A binder for this site on the molybdopterin synthase sulfur carrier subunit of Bemisia tabaci has to satisfy several kinds of chemistry at once. Acidic loop residues lie beside exposed aromatic and aliphatic side chains, and the chain ends in a tail of proline, leucine, serine and glycine. The problem is to cover the greasy parts without leaving nearby polar groups short of partners.

The target sequence: MMKARAVISISGAKDLSGEKETQIIVPSSVSRQDLLKDLVSRFSLQAIESIITLAVNEEYILDAEEINLKNGDQLAIIPPLSGG

The starting design, a 93-residue minibinder: SPQEELNRRRRSTLEGNFDILMELFRAFRRHFEKRGVGPEAVRQLAALRREALRIKDAAMRDPGLLESALARGHEIYSRVMAIAGRAPARAAQ

Backbone model:
């Protein structure tokens, strides 16, 4: 099994459609770094790539972790604070 | 008026920023608790979360506190990241 259908959100931001959550197909086994590069590309987040916090099922993912995803898993992109 | 527009913008930013902080508190607390490590880190996160909620509540009732609440939110964010062992990439250099 090589892919998973995950539910993804971006905290504190609106996507282009105004939706808070959407479904995304991602590899079911992937490094944090590779997953982040994929998400940054898909959601045009290059400006904050180095300072994003990534969570899976409400748990912070360490920089060096391998991630195993199942259908229905929750991905959260947690950006830095806005300056105001 | 210009002041009312500024307050509206600051409130909107404060709401988004503090939503982000709540997500970080939850994600890092769950991380430490699941691994059974860092009871001091969990206590520190809980104290910062209580402070963040207090500051947000006060600033929502008093526009004169919005600017300081935004600034304090950034300081809290930095402390949360330090507890998690993550310094901002440019601040670490």
């Amino acid at each position: 099994m090589m892919k998973a259908r995950a539910v993804i959100s971006i905290s504190g931001a609106k996507d282009l459609s105004g939706e808070k959550e959407t479904q995304i197909i991602v590899p079911s086994s992937v490094s944090r770094q590779d997953l982040l590069k994929d998400l940054v590309s898909r959601f045009s987040l290059q400006a904050i790539e180095s300072i994003i916090t990534l969570a899976v099922n409400e748990e912070y993912i360490l920089d060096a972790e391998e991630i195993n995803l199942k259908n229905g898993d929750q991905l959260a992109i947690i950006p830095p604070l806005s300056g105001g | 008026s210009p002041q009312e527009e500024l307050n509206r913008r600051r409130r909107s930013t404060l709401e988004g920023n503090f939503d982000i902080l709540m997500e970080l508190f939850r994600a890092f607390r769950r991380h430490f608790e699941k691994r059974g490590v860092g009871p001091e880190a969990v206590r520190q996160l809980a104290a910062l979360r209580r402070e963040a909620l207090r500051i947000k509540d006060a600033a929502m009732r008093d526009p004169g506190l919005l600017e300081s609440a935004l600034a304090r939110g950034h300081e809290i964010y930095s402390r949360v990241m330090a507890i998690a062992g993550r310094a901002p990439a440019r601040a670490a250099q």

The binder meets the target with its first and third helices. Each trial edits the best design so far and is compared with it. All structures and binding effects here are computed, and only experiments could confirm them.

The first trial is A27H. The binder's Ala27, in helix 1, rests against the target's Tyr60, and their backbones share a hydrogen bond. On the matter of A27H, predicted binding suffers badly. The variant has no reliable docked arrangement, so its contacts cannot be read. A ring probably fits poorly where the two backbones come so close.

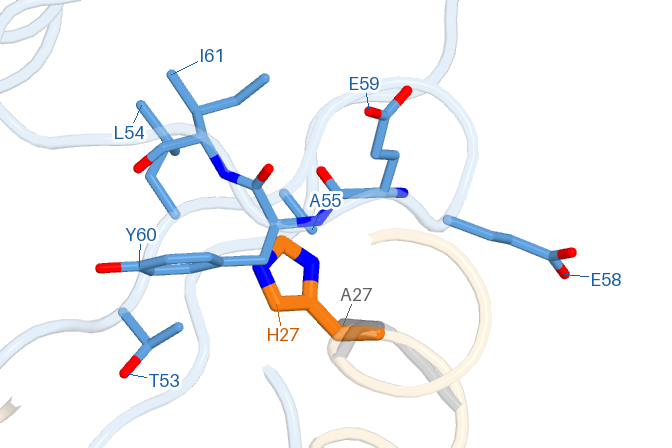
A27H laid onto the earlier design's pose near the target's Glu58, Glu59 and Tyr60, with the old side chain gray, the new one orange and target residues blue. Dashes in these pictures mark polar contacts in a single prediction; the description keeps to bonds found in a majority of the models.

Next is R86N, in helix 3, where the binder's Arg86 has no lasting contact with the target. With this edit tried, modelled binding holds steady. Asn86 finds no regular partner either, so the interface seems to have little to lose here.

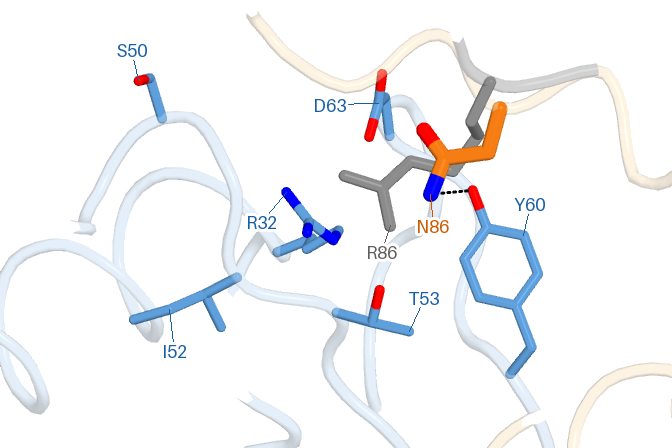
R86N, with the target's Thr53, Tyr60 and Asp63.

I20V/E23F changes two residues of helix 1. The binder's Ile20 nestles among the target's Ser11, Gly12, Pro79 and Leu81, while Glu23 lies against the target's Ile78. As far as binding goes, the pair is predicted to be detrimental. Val20 keeps only Leu81, whereas Phe23 spreads over the target's Ala55, Glu58, Ala76 and Ile78. The binder's Arg26 also leaves Glu58, and its Tyr77 leaves Pro80. The shorter valine may underfill its niche, or the ring may displace its neighbors; the trial cannot separate the two.

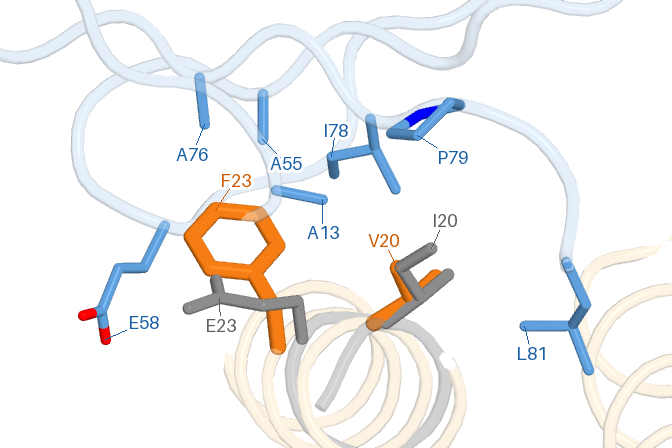
I20V/E23F, with the target's Ala55, Glu58, Ile78, Pro79 and Leu81.

In N17D/R35Y, the edits fall far apart on helix 1. The binder's Asn17 touches the target's Leu81 and Ser82 and hydrogen-bonds to the Ser82 backbone, while Arg35 forms a salt bridge with the target's Glu65. The double mutation compromises predicted affinity. Asp17 keeps the backbone bond and adds another to Ser82, but both it and the binder's Thr13 lose their packing there. Tyr35 hydrogen-bonds to the target's Glu59 in place of the salt bridge. Removing a positive charge and adding a negative one plausibly suits this acidic site poorly, though either edit could be responsible.

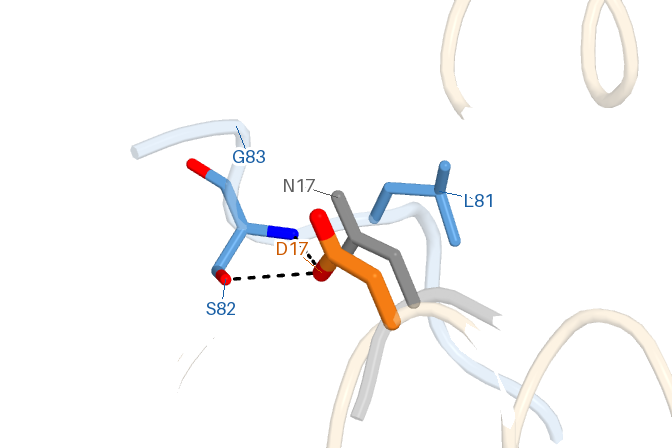
N17D, with the target's Leu81, Ser82 and Gly83.

L24F enlarges a helix 1 residue that sits on the target's strand residues Thr53 and Ile78. If tested, it is expected to come out behind the best design so far. Phe24 touches the same residues, but the binder's Ala27 loses its backbone bond to Tyr60, its Arg30 slips off Glu59, and its Tyr77 slips off Pro80. Such scattered losses suggest that the ring props the helix away from the target.

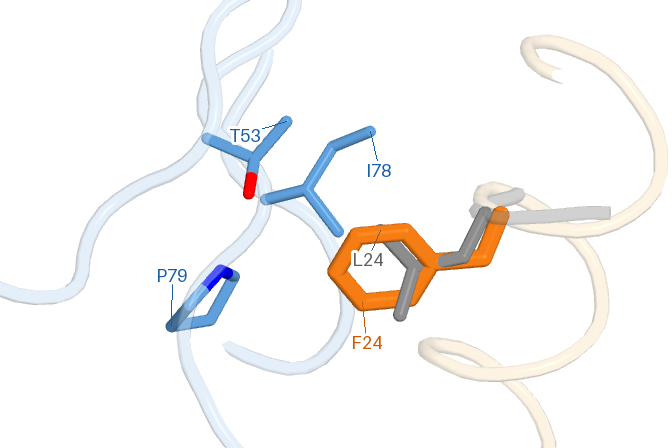
L24F, with the target's Thr53, Ile78 and Pro79.

K34R exchanges one basic residue for another where the binder's Lys34 leans on the target's Glu59 and forms a salt bridge with it. In the model, binding is essentially unaffected. Arg34 preserves both interactions, so the charge likely matters more than the group carrying it.

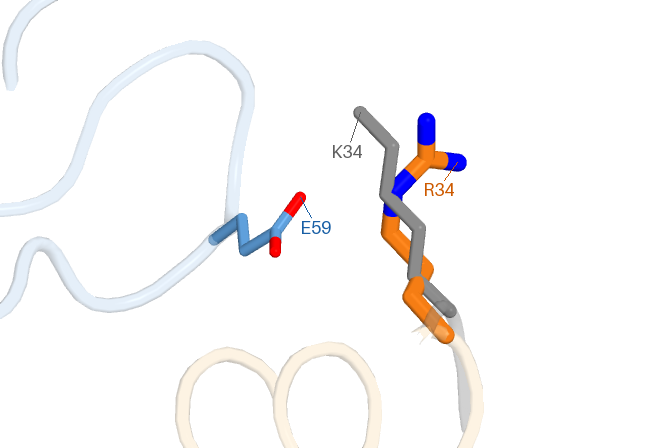
K34R, with the target's Glu59.

R86K returns to the binder's Arg86, which has no steady partner. When lysine is tried, computed binding stays about level. Lys86 does reach the target's Tyr60, touching it and forming a hydrogen bond. Holding a flexible, well-solvated side chain in place may cost about as much as the contact earns.

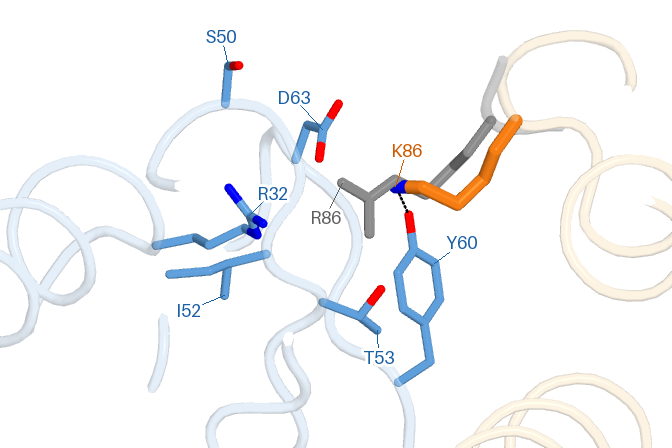
R86K, with the target's Thr53, Tyr60 and Asp63.

F28S removes the helix 1 ring that lies against the target's Tyr60. For binding the target, the edit is predicted to be detrimental. Ser28 still touches Tyr60, but the backbone bond from the neighboring binder residue, Ala27, disappears. The phenylalanine probably supplies nonpolar cover and helps seat this turn of the helix, which a small hydroxyl side chain cannot do.

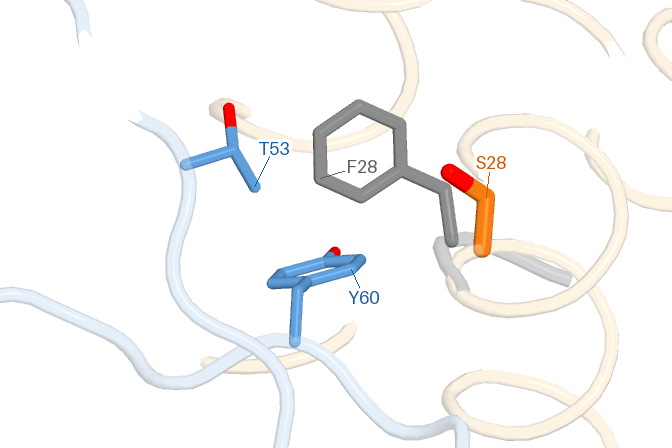
F28S, with the target's Thr53 and Tyr60.

R86V puts a short, branched residue in place of the binder's unengaged Arg86. The mutation spares modelled affinity for the target. Val86 settles against the target's Tyr60 without evident benefit. Since amide, basic and nonpolar side chains all fare alike, this position appears peripheral.

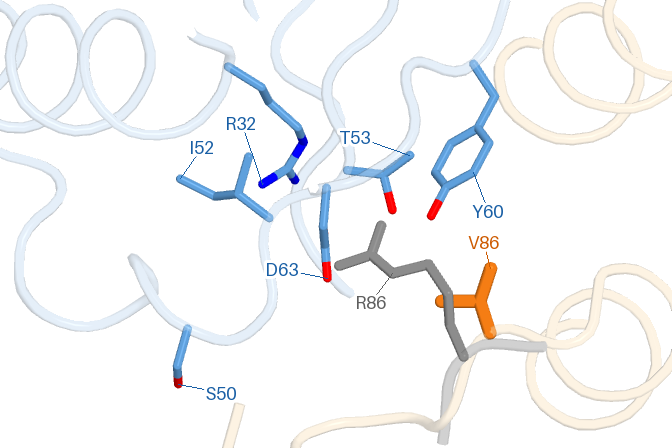
R86V, with the target's Thr53, Tyr60 and Asp63.

T13S/A27F trims the binder's Thr13, which touches the target's Ser82, and enlarges Ala27 at the backbone contact with the target's Tyr60. If tested, the pair is expected to fall far behind the best design so far. The model cannot place this variant on the target with confidence. The earlier histidine result makes the ring at position 27 the likelier cause, but Ser13 may contribute.

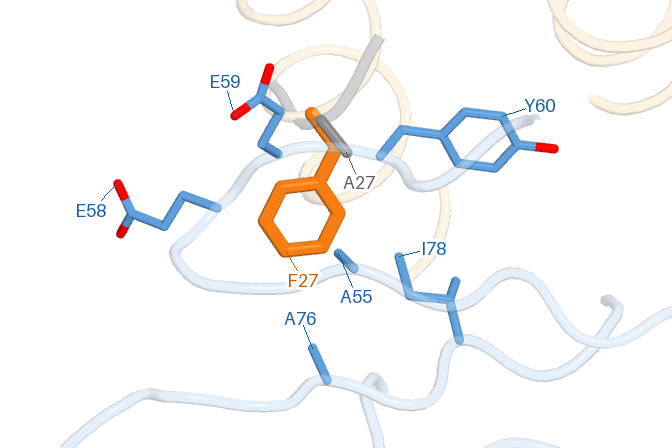
A27F, with the target's Ala55, Glu58, Tyr60 and Ile78.

F28E/R35S replaces both the binder's ring against the target's Tyr60 and its salt bridge to the target's Glu65. Here predicted binding suffers severely, and no dependable complex emerges. The edits remove nonpolar cover and make the binder more negative opposite an acidic loop. Both changes could hurt, and their shares are unknown.

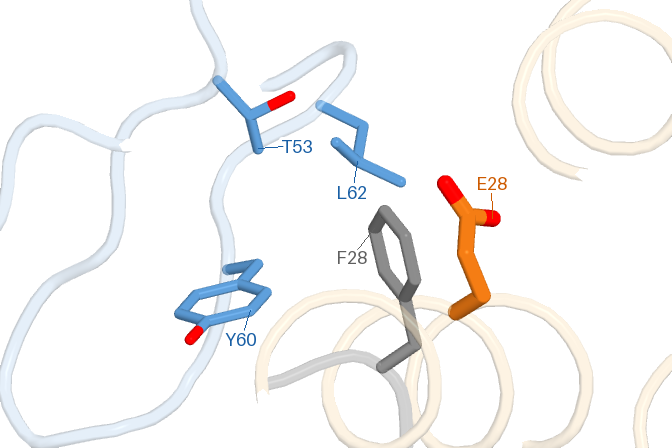
F28E, with the target's Thr53, Tyr60 and Leu62.

Y77F takes only a hydroxyl from the binder's Tyr77, which reaches from helix 3 to the target's Pro80 and Leu81. With this edit, binding drops in the model. Phe77 meets the same residues, so the contacts do not explain the loss.

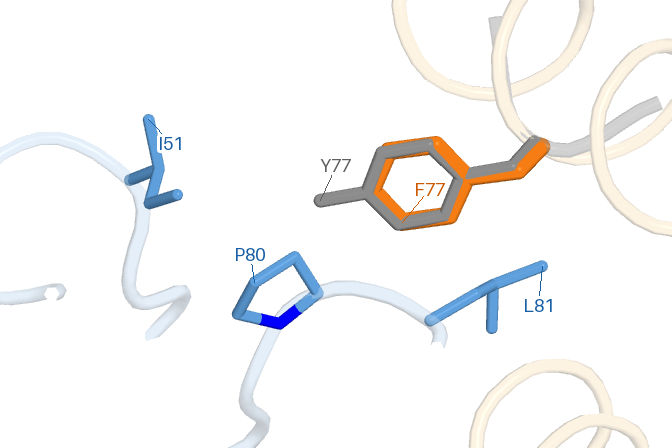
Y77F, with the target's Ile51, Pro80 and Leu81.

A27I brings a branched aliphatic side chain to the spot where the binder's Ala27 touches and hydrogen-bonds to the target's Tyr60. As far as predicted binding goes, it is neutral. Ile27 contacts the target's Ala55, Glu58, Tyr60 and Ile78, and the binder's Ala89 picks up the target's Ile51. However, the backbone bond is gone, and the binder's Arg30 leaves Glu59. Gains and losses seem to cancel. The position evidently has room for more than a methyl group, so the trouble with rings may be their shape.

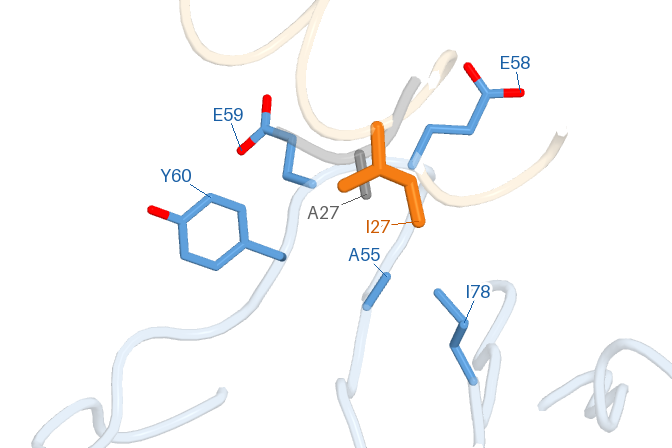
A27I, with the target's Ala55, Glu58, Tyr60 and Ile78.

H74F alters a helix 3 residue that touches the target's Leu81 and hydrogen-bonds to the backbone of Ser82. The mutation leaves computed affinity about where it was. Phe74 cannot make that bond, but it lies along the target's Leu81, Ser82 and Gly83. Broader packing on the tail probably compensates.

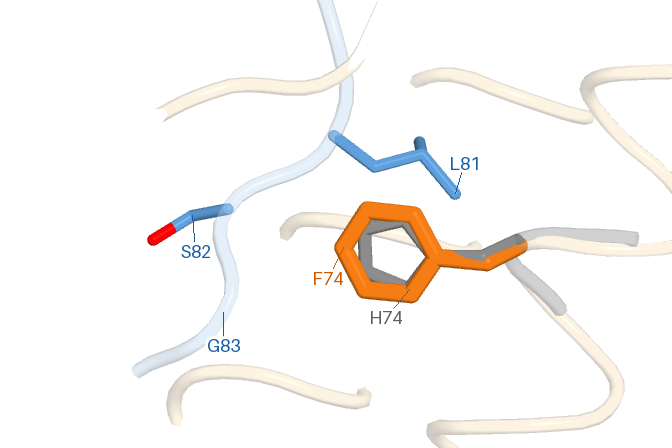
H74F, with the target's Leu81, Ser82 and Gly83.

H31F makes the same substitution in helix 1, where the binder's His31 lies against the target's Tyr60 and Leu62. If tested, it is predicted to come out ahead, and it becomes the best design so far. Phe31 keeps the same partners. A nonpolar ring likely suits this aromatic and aliphatic patch better than imidazole, and unlike His74, His31 had no hydrogen bond with the target to give up.

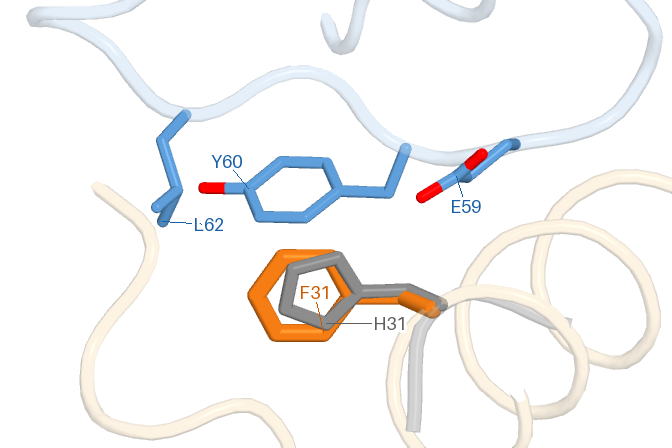
H31F, with the target's Glu59, Tyr60 and Leu62.

R26E/R35M is made on the design carrying Phe31. In that complex the binder's Arg26 touches and forms a salt bridge with the target's Glu58, while Arg35 pairs with the target's Glu59. With both replaced, predicted binding suffers sharply. Glu26 sits close to the like charge of Glu58, Met35 has no stable partner, and the binder's Ile20 loses the target's Gly12. Repulsion and lost ion pairs are the likely causes, although neither edit is tested alone.

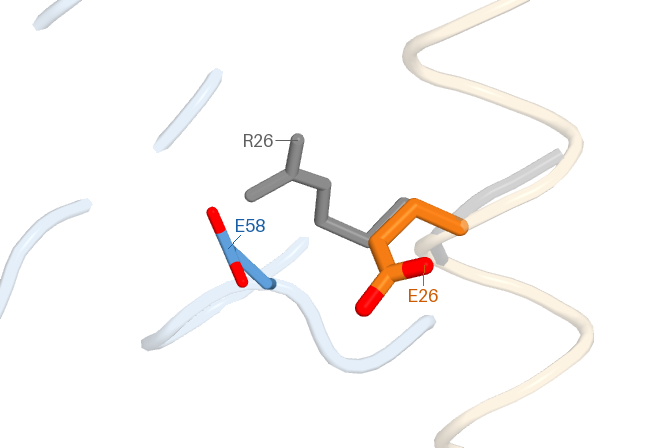
R26E, with the target's Glu58.

E23D shortens the binder's Glu23, which in the current complex touches the target's Ser11 and Ile78. When it is tried, modelled binding rises, and the edit is kept alongside Phe31. Asp23 retains both contacts and gains a hydrogen bond to Ser11. The charge is unchanged, so the shorter side chain probably just positions its carboxylate better.

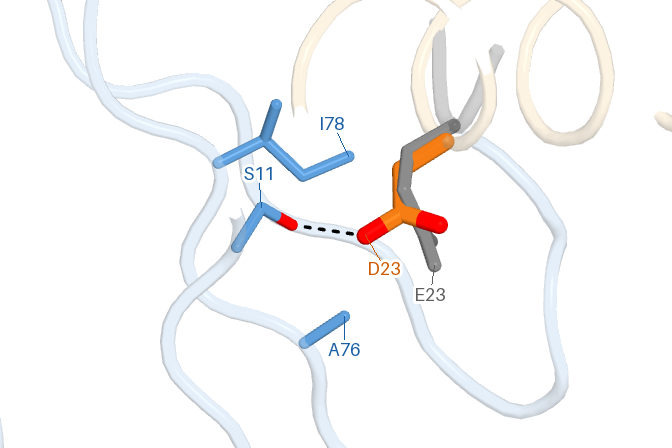
E23D, with the target's Ser11, Ala76 and Ile78.

M81H/P88I edits helix 3, where the binder's Met81 only grazes the target's Thr53 and Pro88 only brushes its Leu62. For binding the target, the pair is predicted to be beneficial, and both edits are carried forward. His81 remains marginal, while Ile88 packs against the target's Tyr60 and Leu62. The binder's Lys34 stops packing on Glu59 but keeps its salt bridge. Extra cover on the patch that Phe31 occupies is a plausible explanation, though the credit cannot be divided between the edits.

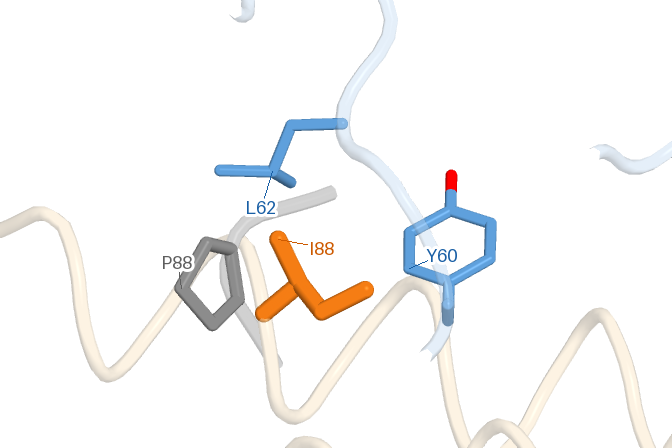
P88I, with the target's Tyr60 and Leu62.

The best design overall carries E23D/H31F/M81H/P88I. It is predicted to bind far better than the starting design, with a confidently modelled interface.

Its sequence: SPQEELNRRRRSTLEGNFDILMDLFRAFRRFFEKRGVGPEAVRQLAALRREALRIKDAAMRDPGLLESALARGHEIYSRVHAIAGRAIARAAQ

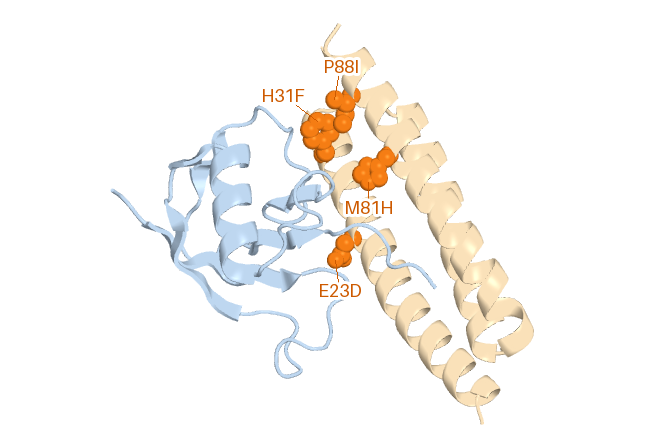
The whole final complex, with the target pale blue, the binder pale orange and side chains that differ from the start as orange spheres.

For this target, the predictions favor nonpolar cover over its Tyr60 and Leu62, supplied by the binder's Phe28, Phe31 and probably Ile88. They favor positive charge opposite its Glu58, Glu59 and Glu65: arginine at binder positions 26, 30 and 35, and lysine or arginine at 34. The evidence for 26 and 35 comes from paired edits, and for 30 from contacts alone. Toward the target's Ser11, strands and tail, they favor a close fit from the binder's Ile20, Asp23, Leu24 and Tyr77, with Asn17 bonding to the target's Ser82 backbone. Binder position 27 accepts alanine or isoleucine, 74 accepts histidine or phenylalanine, and 86 tolerates everything tried.

The predictions argue against rings at binder positions 24 and 27, a small polar residue at 28, loss of the Tyr77 hydroxyl, and negative charge facing the target's acidic loop. They also suggest judging each new contact by what it displaces, since touching more of this target often brings no computed gain.